# Side-chain edits in a minibinder against a bacterial DUF5615 protein

The target is a bacterial DUF5615 domain-containing protein; the sequence used may represent a single domain.

Target sequence: MKVLFDQGVPAPLRTFLSGHSVETAYEKGWQQLKNGELLNEAEQSNYDIFITTDQNLKYQQALANRRISIIVLSTTSWPKIRTQTSLVIAAIDRAKSNSFEEVLFNT

The target site includes one patch around Thr75, Thr76, Ser77, Trp78, Pro79 and Arg82, and another formed by Phe5 to Gln7, Val9 to Pro12 and Thr24 to Tyr26.

The starting design, a 70-residue minibinder, is: SREEFLENMEEIIREVIKEKGLNASFPEVFKKASEGMQGAFYDDNHPGMSFEEKMEKAKELYEKVKKELQ

Here is the predicted structure of the unmutated complex.
Amino acid sequence: MKVLFDQGVPAPLRTFLSGHSVETAYEKGWQQLKNGELLNEAEQSNYDIFITTDQNLKYQQALANRRISIIVLSTTSWPKIRTQTSLVIAAIDRAKSNSFEEVLFNT
Amino acid sequence: SREEFLENMEEIIREVIKEKGLNASFPEVFKKASEGMQGAFYDDNHPGMSFEEKMEKAKELYEKVKKELQ
Repeated sequence: MKVLFDQGVPAPLRTFLSGHSVETAYEKGWQQLKNGELLNEAEQSNYDIFITTDQNLKYQQALANRRISIIVLSTTSWPKIRTQTSLVIAAIDRAKSNSFEEVLFNT
Repeated sequence: SREEFLENMEEIIREVIKEKGLNASFPEVFKKASEGMQGAFYDDNHPGMSFEEKMEKAKELYEKVKKELQ
């Protein structure tokens, strides 16, 4: 699937997702786009999945009516994410058009 | 958070040094680690740190990690 990381996602996570086409907001030059703008660009560019660390999206569920699947990571901590990448992989496997899932990482 | 940012910086610097070798220069390690954090090193107020503060911390972590890895 075609996956976009927002700027808050540690880029090294990409190396654990080799079955997918992964790009970052930074690589696209989208680091200054706000949530609604970034989701618009991601949908227009035909991304299947948007991965973000922005916890506020769960309070803005009107944005979850989009065709793009949204995965929210509960932490920005690369050490915590790095040891639990299987949770991210599983969330990607569950992702469907218009889906919204929050991945909770163990401390 | 600032703590999480610094933890990410250290871990990514460690990964870069392991990949490039102990002889990798600070400028090269800094550039690569900044890419791993999607350029957040160059954001002058996030996470409440100036670029100069981030560079100082990155240099400290670079030296610390090199010493740890010998």

All structures and effects on binding come from a computer model, not from measurement. Each round edits the reference, the best design so far, and is compared with it. Edited residues always belong to the binder.

## Round 1

Gln38 to Ser with Ala40 to Ile is computed to be strongly unfavorable. In the reference, loop residue Gln38 hydrogen-bonds to the backbone of target Asp6, Val9 and Tyr26, while Ala40 only grazes target Gln7. The variant cannot be placed reliably. Serine may be too short for these bonds, though isoleucine could also contribute.

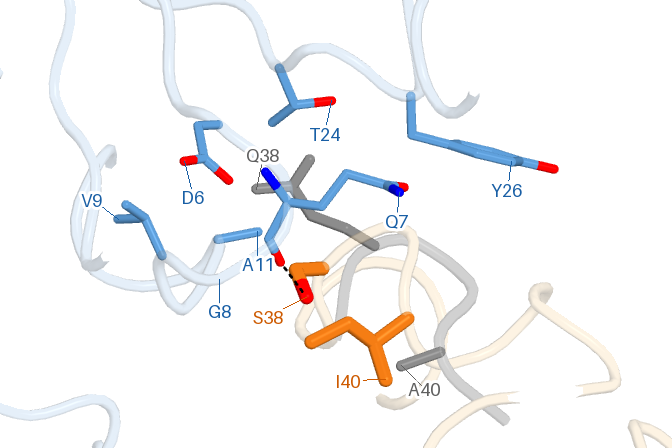
Gln38 to Ser and Ala40 to Ile near target Asp6, Gln7, Val9 and Tyr26, with old side chains gray, new ones orange and target residues blue. Here and below, any dashes link polar atoms that lie close in one sampled model; the text counts only contacts that most of the models share.

## Round 2

Glu11 to Gln with Gly36 to Tyr is predicted to strengthen binding. In helix 1, Gln11 keeps the packing on target Trp78 and Pro79 and adds Arg82. In helix 2, Tyr36 retains the backbone hydrogen bond to target Ala11 and adds packing on Pro12. The added packing may outweigh two losses: binder Glu4's bond to target Thr75 and binder Ile12's contact with target Pro12. Both edits enter the reference.

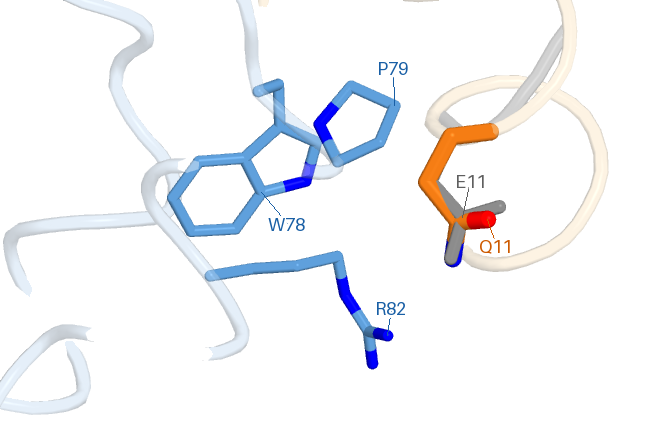
Glu11 to Gln beside target Trp78, Pro79 and Arg82.

## Round 3

With Glu4 to Tyr and Glu35 to Asn, the design is far less likely to bind, by the model. Glu4 in helix 1 hydrogen-bonds to target Thr76, whereas Glu35 in helix 2 only brushes target Ala11. No dependable complex emerges, perhaps because a bulky ring suits the threonine less than a carboxylate does.

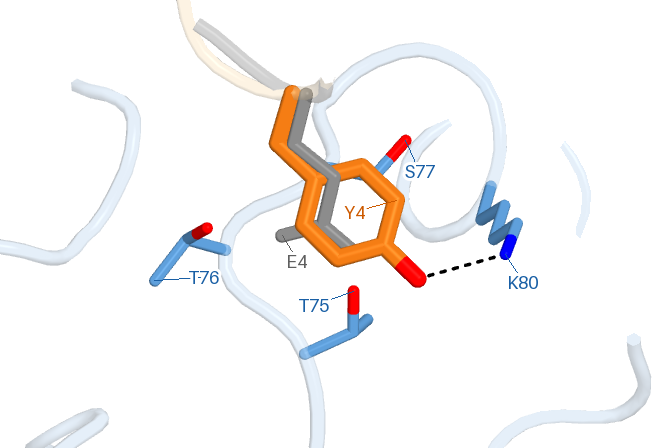
Glu4 to Tyr near target Thr75, Thr76 and Ser77.

## Round 4

Ile12 to Met with Tyr36 to Arg is expected to help. Ile12, in helix 1, packs only against target Trp78; the longer, flexible methionine also reaches target Pro10 and Pro12. Arg36 preserves the tyrosine's contacts, and binder Glu4 regains its bond to target Thr75. Wider nonpolar coverage is a plausible cause, although neither edit is tested alone. This variant becomes the reference.

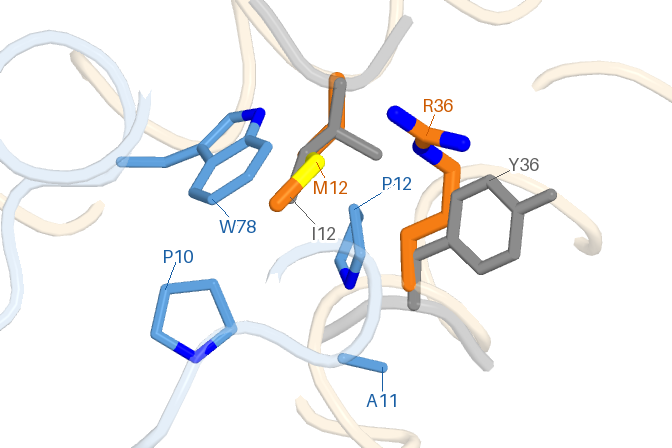
Tyr36 to Arg and Ile12 to Met with target Pro10, Ala11, Pro12 and Trp78.

## Round 5

Gln11 to Arg with Arg36 to His is predicted to weaken binding sharply, and the binder's placement becomes uncertain. Arginine would bring positive charge to where Gln11 rests against target Arg82. Histidine may also fit target Pro12 less well than Arg36 does.

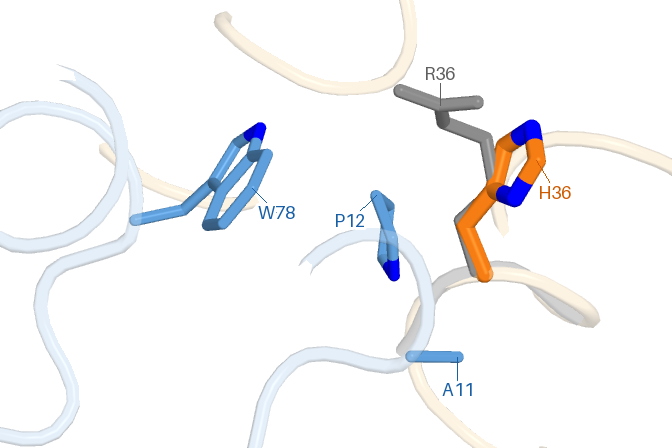
Arg36 to His, overlaid on the earlier pose, near target Ala11, Pro12 and Trp78.

## Round 6

Gln11 to Glu with Gln38 to Gly is expected to hurt considerably. Glu11 forms a salt bridge with target Arg82 but leaves Trp78. Gly38 loses the glutamine's hydrogen bonds and its packing on target Gln7, Thr24 and Tyr26. Binder Glu35 now leans on target Tyr26, while binder Asn8 stops packing on target Trp78. Since the starting design accommodates Glu11, glycine is the likelier cause.

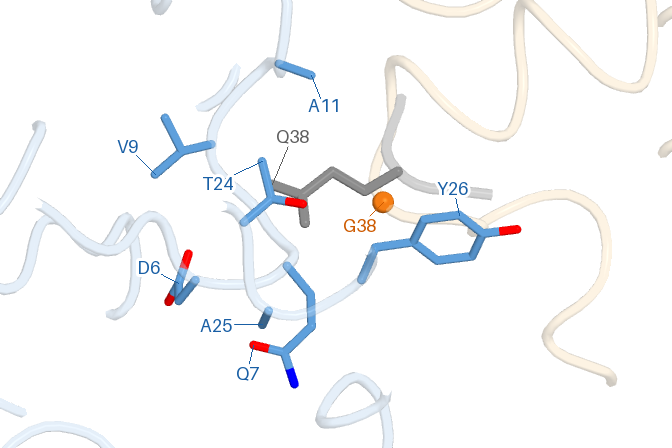
Gln38 to Gly near target Asp6, Gln7, Val9 and Tyr26.

## Round 7

Asn8 to Lys with Arg36 to Lys is computed to be highly unfavorable. Asn8, in helix 1, hydrogen-bonds to the backbone of target Thr76 and Trp78 and packs against Ser77 and Trp78. Its short amide both donates and accepts hydrogen bonds, which lysine cannot mimic. The variant has no trustworthy pose, and the share due to Lys36 is unknown.

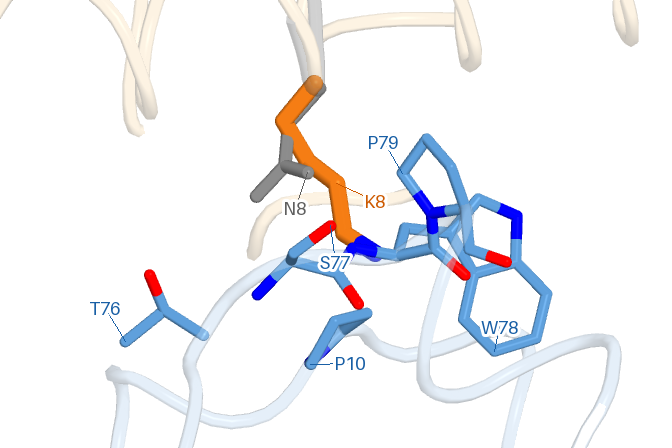
Asn8 to Lys, overlaid on the earlier pose, near target Thr76, Ser77 and Trp78.

## Round 8

Asn8 to Val with Arg36 to Val makes the design much less likely to bind, by the model, leaving its position unresolved. Valine resembles asparagine in size but cannot make its side-chain hydrogen bonds. Valine also favors helices less than arginine, which could disturb residue 36's backbone bond to target Ala11.

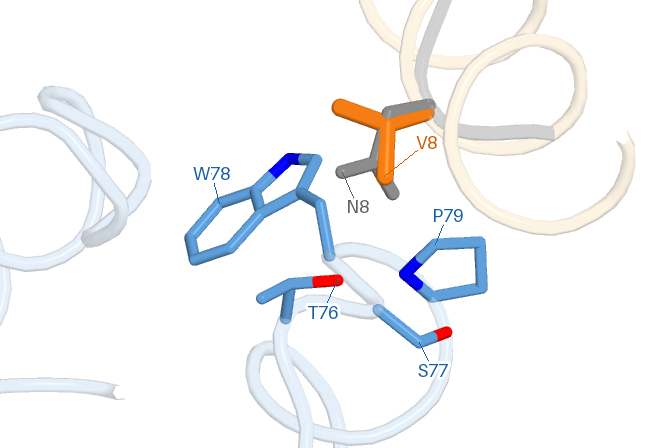
Asn8 to Val, overlaid on the earlier pose, near target Thr76, Ser77 and Trp78.

## Round 9

Glu7 to Met with Arg36 to Ile is predicted to weaken binding greatly. No reliable arrangement is found. Methionine cannot reproduce the hydrogen bond from Glu7, in helix 1, to target Ser77, and branched isoleucine may sit poorly where Arg36 meets target Ala11 and Pro12.

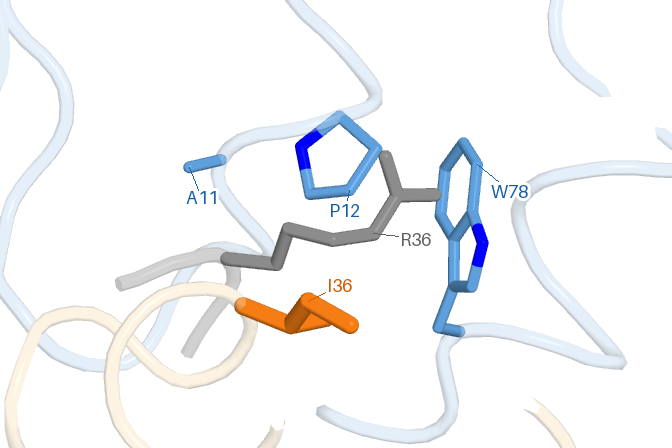
Arg36 to Ile near target Ala11, Pro12 and Trp78.

## Round 10

Lys18 to Glu with Met55 to Leu is computed to be favorable. Neither position, in helices 1 and 3 respectively, touches the target consistently before or after, so contacts do not explain the gain. Both edits are carried into the reference.

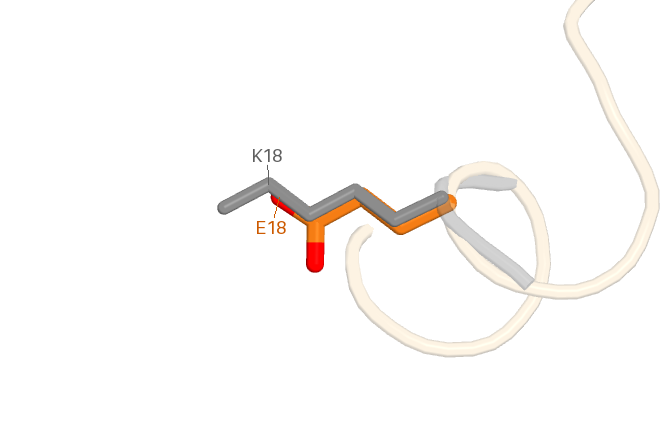
Lys18 to Glu, with no target residue close enough to be drawn.

## Round 11

Glu7 to Ile with Phe41 to Leu is predicted to leave binding about the same. In this reference, Glu7 only skims target Ser77 and Pro79. Ile7 packs on that proline, while loop position 41 makes no lasting target contact with either side chain. The reference is retained.

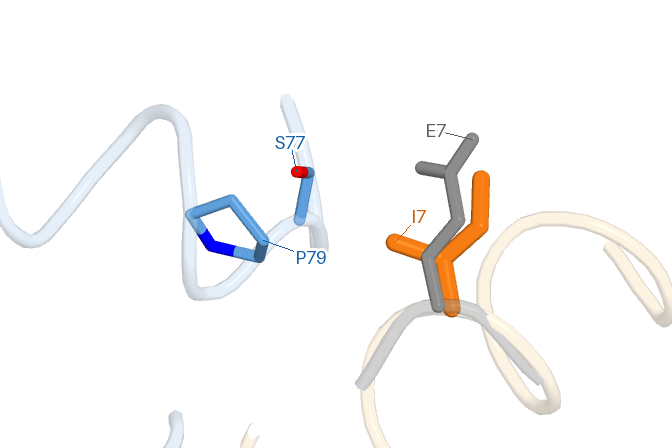
Glu7 to Ile beside target Ser77 and Pro79.

## Round 12

Asn8 to Glu with Gln38 to Met is expected to hurt severely, and the model cannot settle on a complex. Both edits remove amides that bond to the target's backbone. Glutamate's side chain normally cannot donate a hydrogen bond, and methionine offers roughly glutamine's length without its polar tip.

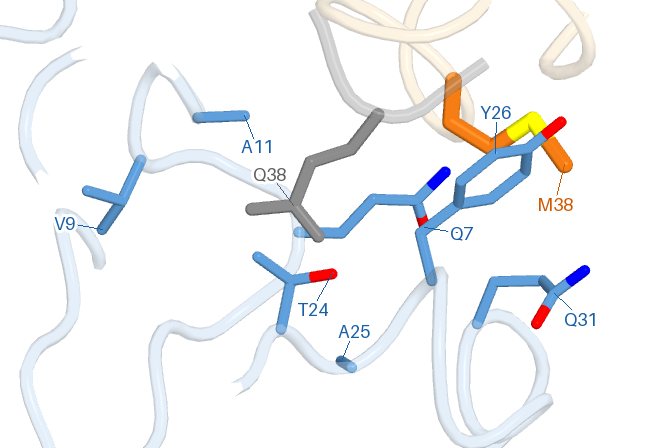
Gln38 to Met, overlaid on the earlier pose, near target Gln7, Val9, Thr24 and Tyr26.

## Round 13

With Met12 to Trp and Met37 to Phe, the model finds the design far less likely to bind and gives no credible pose. Met12 fits against target Pro10, Pro12 and Trp78, where a rigid indole may be too large. Met37, in helix 2, hardly contacts target Gln7, but phenylalanine could disturb the binder's own packing.

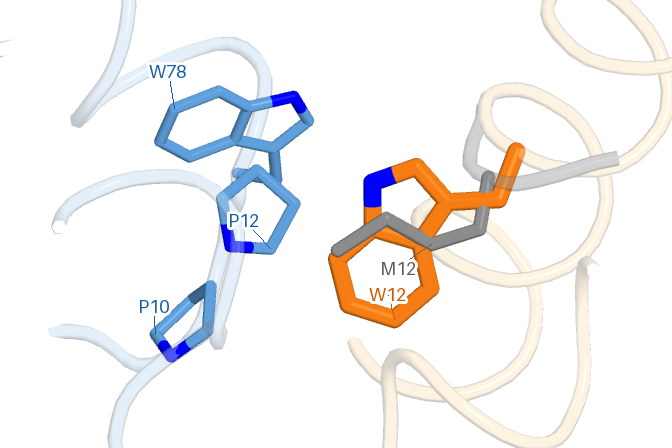
Met12 to Trp among target Pro10, Pro12 and Trp78.

## Round 14

Asn8 to Gly with Met12 to Ile is computed to be very unfavorable, with no well-defined placement. Earlier references accommodate Ile12, so suspicion falls on glycine, which removes the amide that bonds to target Thr76 and Trp78 and may loosen helix 1.

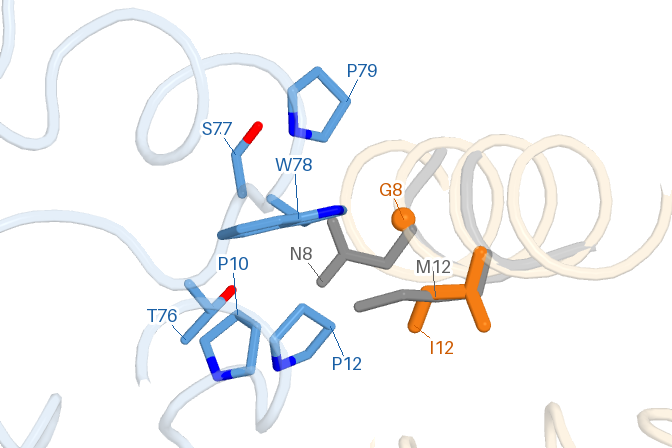
Asn8 to Gly and Met12 to Ile, overlaid on the earlier pose, near target Pro10, Pro12, Thr76 and Trp78.

## Round 15

Glu15 to Lys with Gly39 to Glu is predicted to weaken binding drastically. Glu15, in helix 1, hydrogen-bonds to target Trp78 and forms a salt bridge with Arg82, which lysine would probably repel. Loop residue Gly39 only grazes target Tyr26, though glutamate could constrain the loop. The pose is too uncertain to separate these effects.

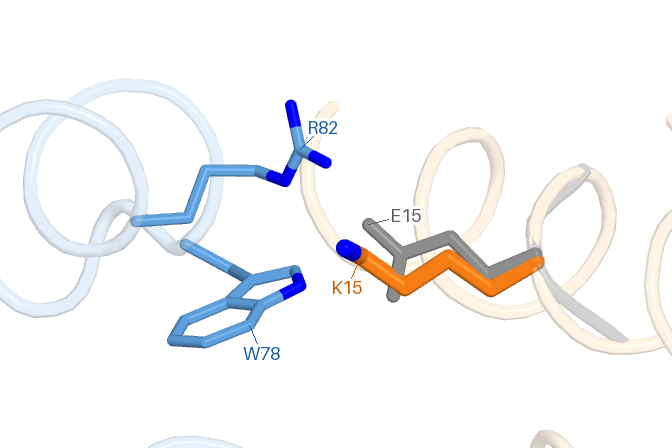
Glu15 to Lys, overlaid on the earlier pose, near target Trp78 and Arg82.

## Round 16

Glu4 to Ala with Glu15 to Asp is expected to hurt. Ala4 gives up the hydrogen bonds to target Thr75 and Thr76. Asp15 keeps the salt bridge to target Arg82 but loses the bond to Trp78, presumably because it is shorter. Binder Gln11 also stops packing against target Arg82.

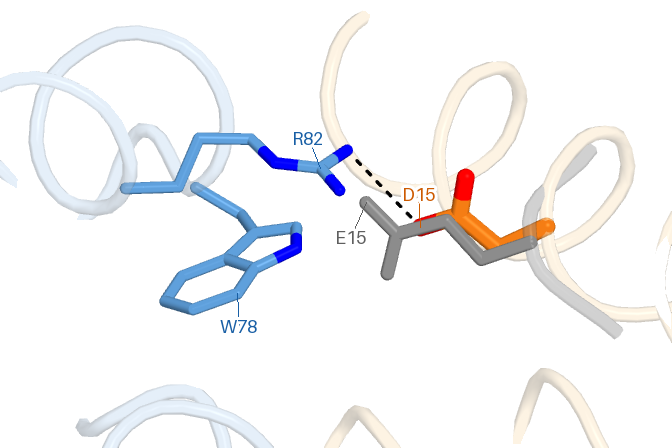
Glu15 to Asp beside target Trp78 and Arg82.

## Round 17

Glu28 to Val with Gln38 to Gly is computed to be strongly unfavorable. Position 28, in helix 2, has no persistent target contact in either form. Gly38 again loses the hydrogen bonds, and binder Asn8 again loses its packing on target Trp78. The repetition suggests that Gln38 helps seat the whole binder.

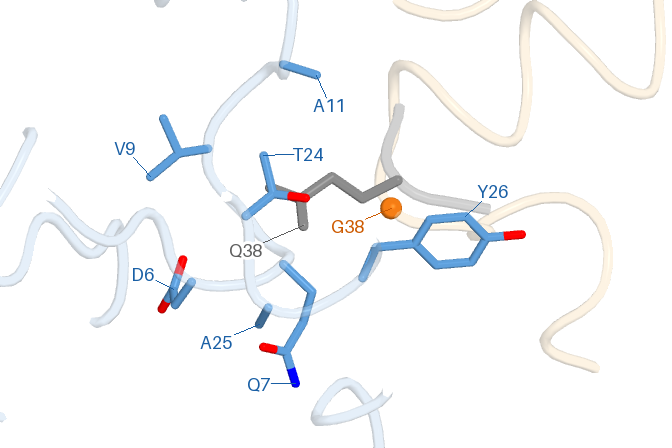
Gln38 to Gly near target Asp6, Val9, Thr24 and Tyr26.

## The resulting design and what the predictions favor

The best design is the reference from round 10: SREEFLENMEQMIREVIEEKGLNASFPEVFKKASERMQGAFYDDNHPGMSFEEKLEKAKELYEKVKKELQ

It differs from the start by Gln11, Met12, Glu18, Arg36 and Leu55. It is predicted to bind far better, with a confidently modelled interface.

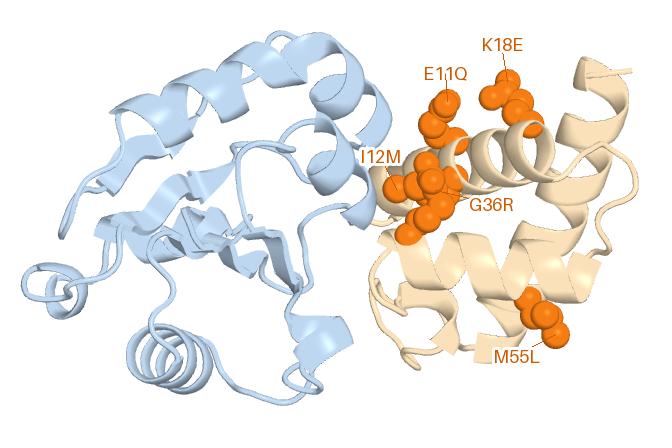
The final complex, with the target pale blue, the binder pale orange and side chains that differ from the start as orange spheres.

Because edits come in pairs, individual preferences are inferred. The predictions favor amides at binder positions 8 and 38, with Asn8 bonding to the backbone of target Thr76 and Trp78, and Gln38 to that of target Asp6, Val9 and Tyr26. Every variant replacing either fares much worse. They also favor glutamate at position 4, for target Thr75 and Thr76, and at position 15, where it spans target Trp78 and Arg82.

Between the patches, the model favors flexible, nonpolar Met12 against target Pro10, Pro12 and Trp78, with neutral Gln11 against target Trp78, Pro79 and Arg82. Binder position 36 pairs its backbone with target Ala11, and arginine or tyrosine there adds packing on target Pro12.

The predictions argue against losing either amide, placing positive charge near target Arg82, shortening the glutamates, and putting bulky rings at binder positions 4 or 12. Variants with histidine, lysine, valine or isoleucine at position 36 also fare poorly, though always alongside another interface edit.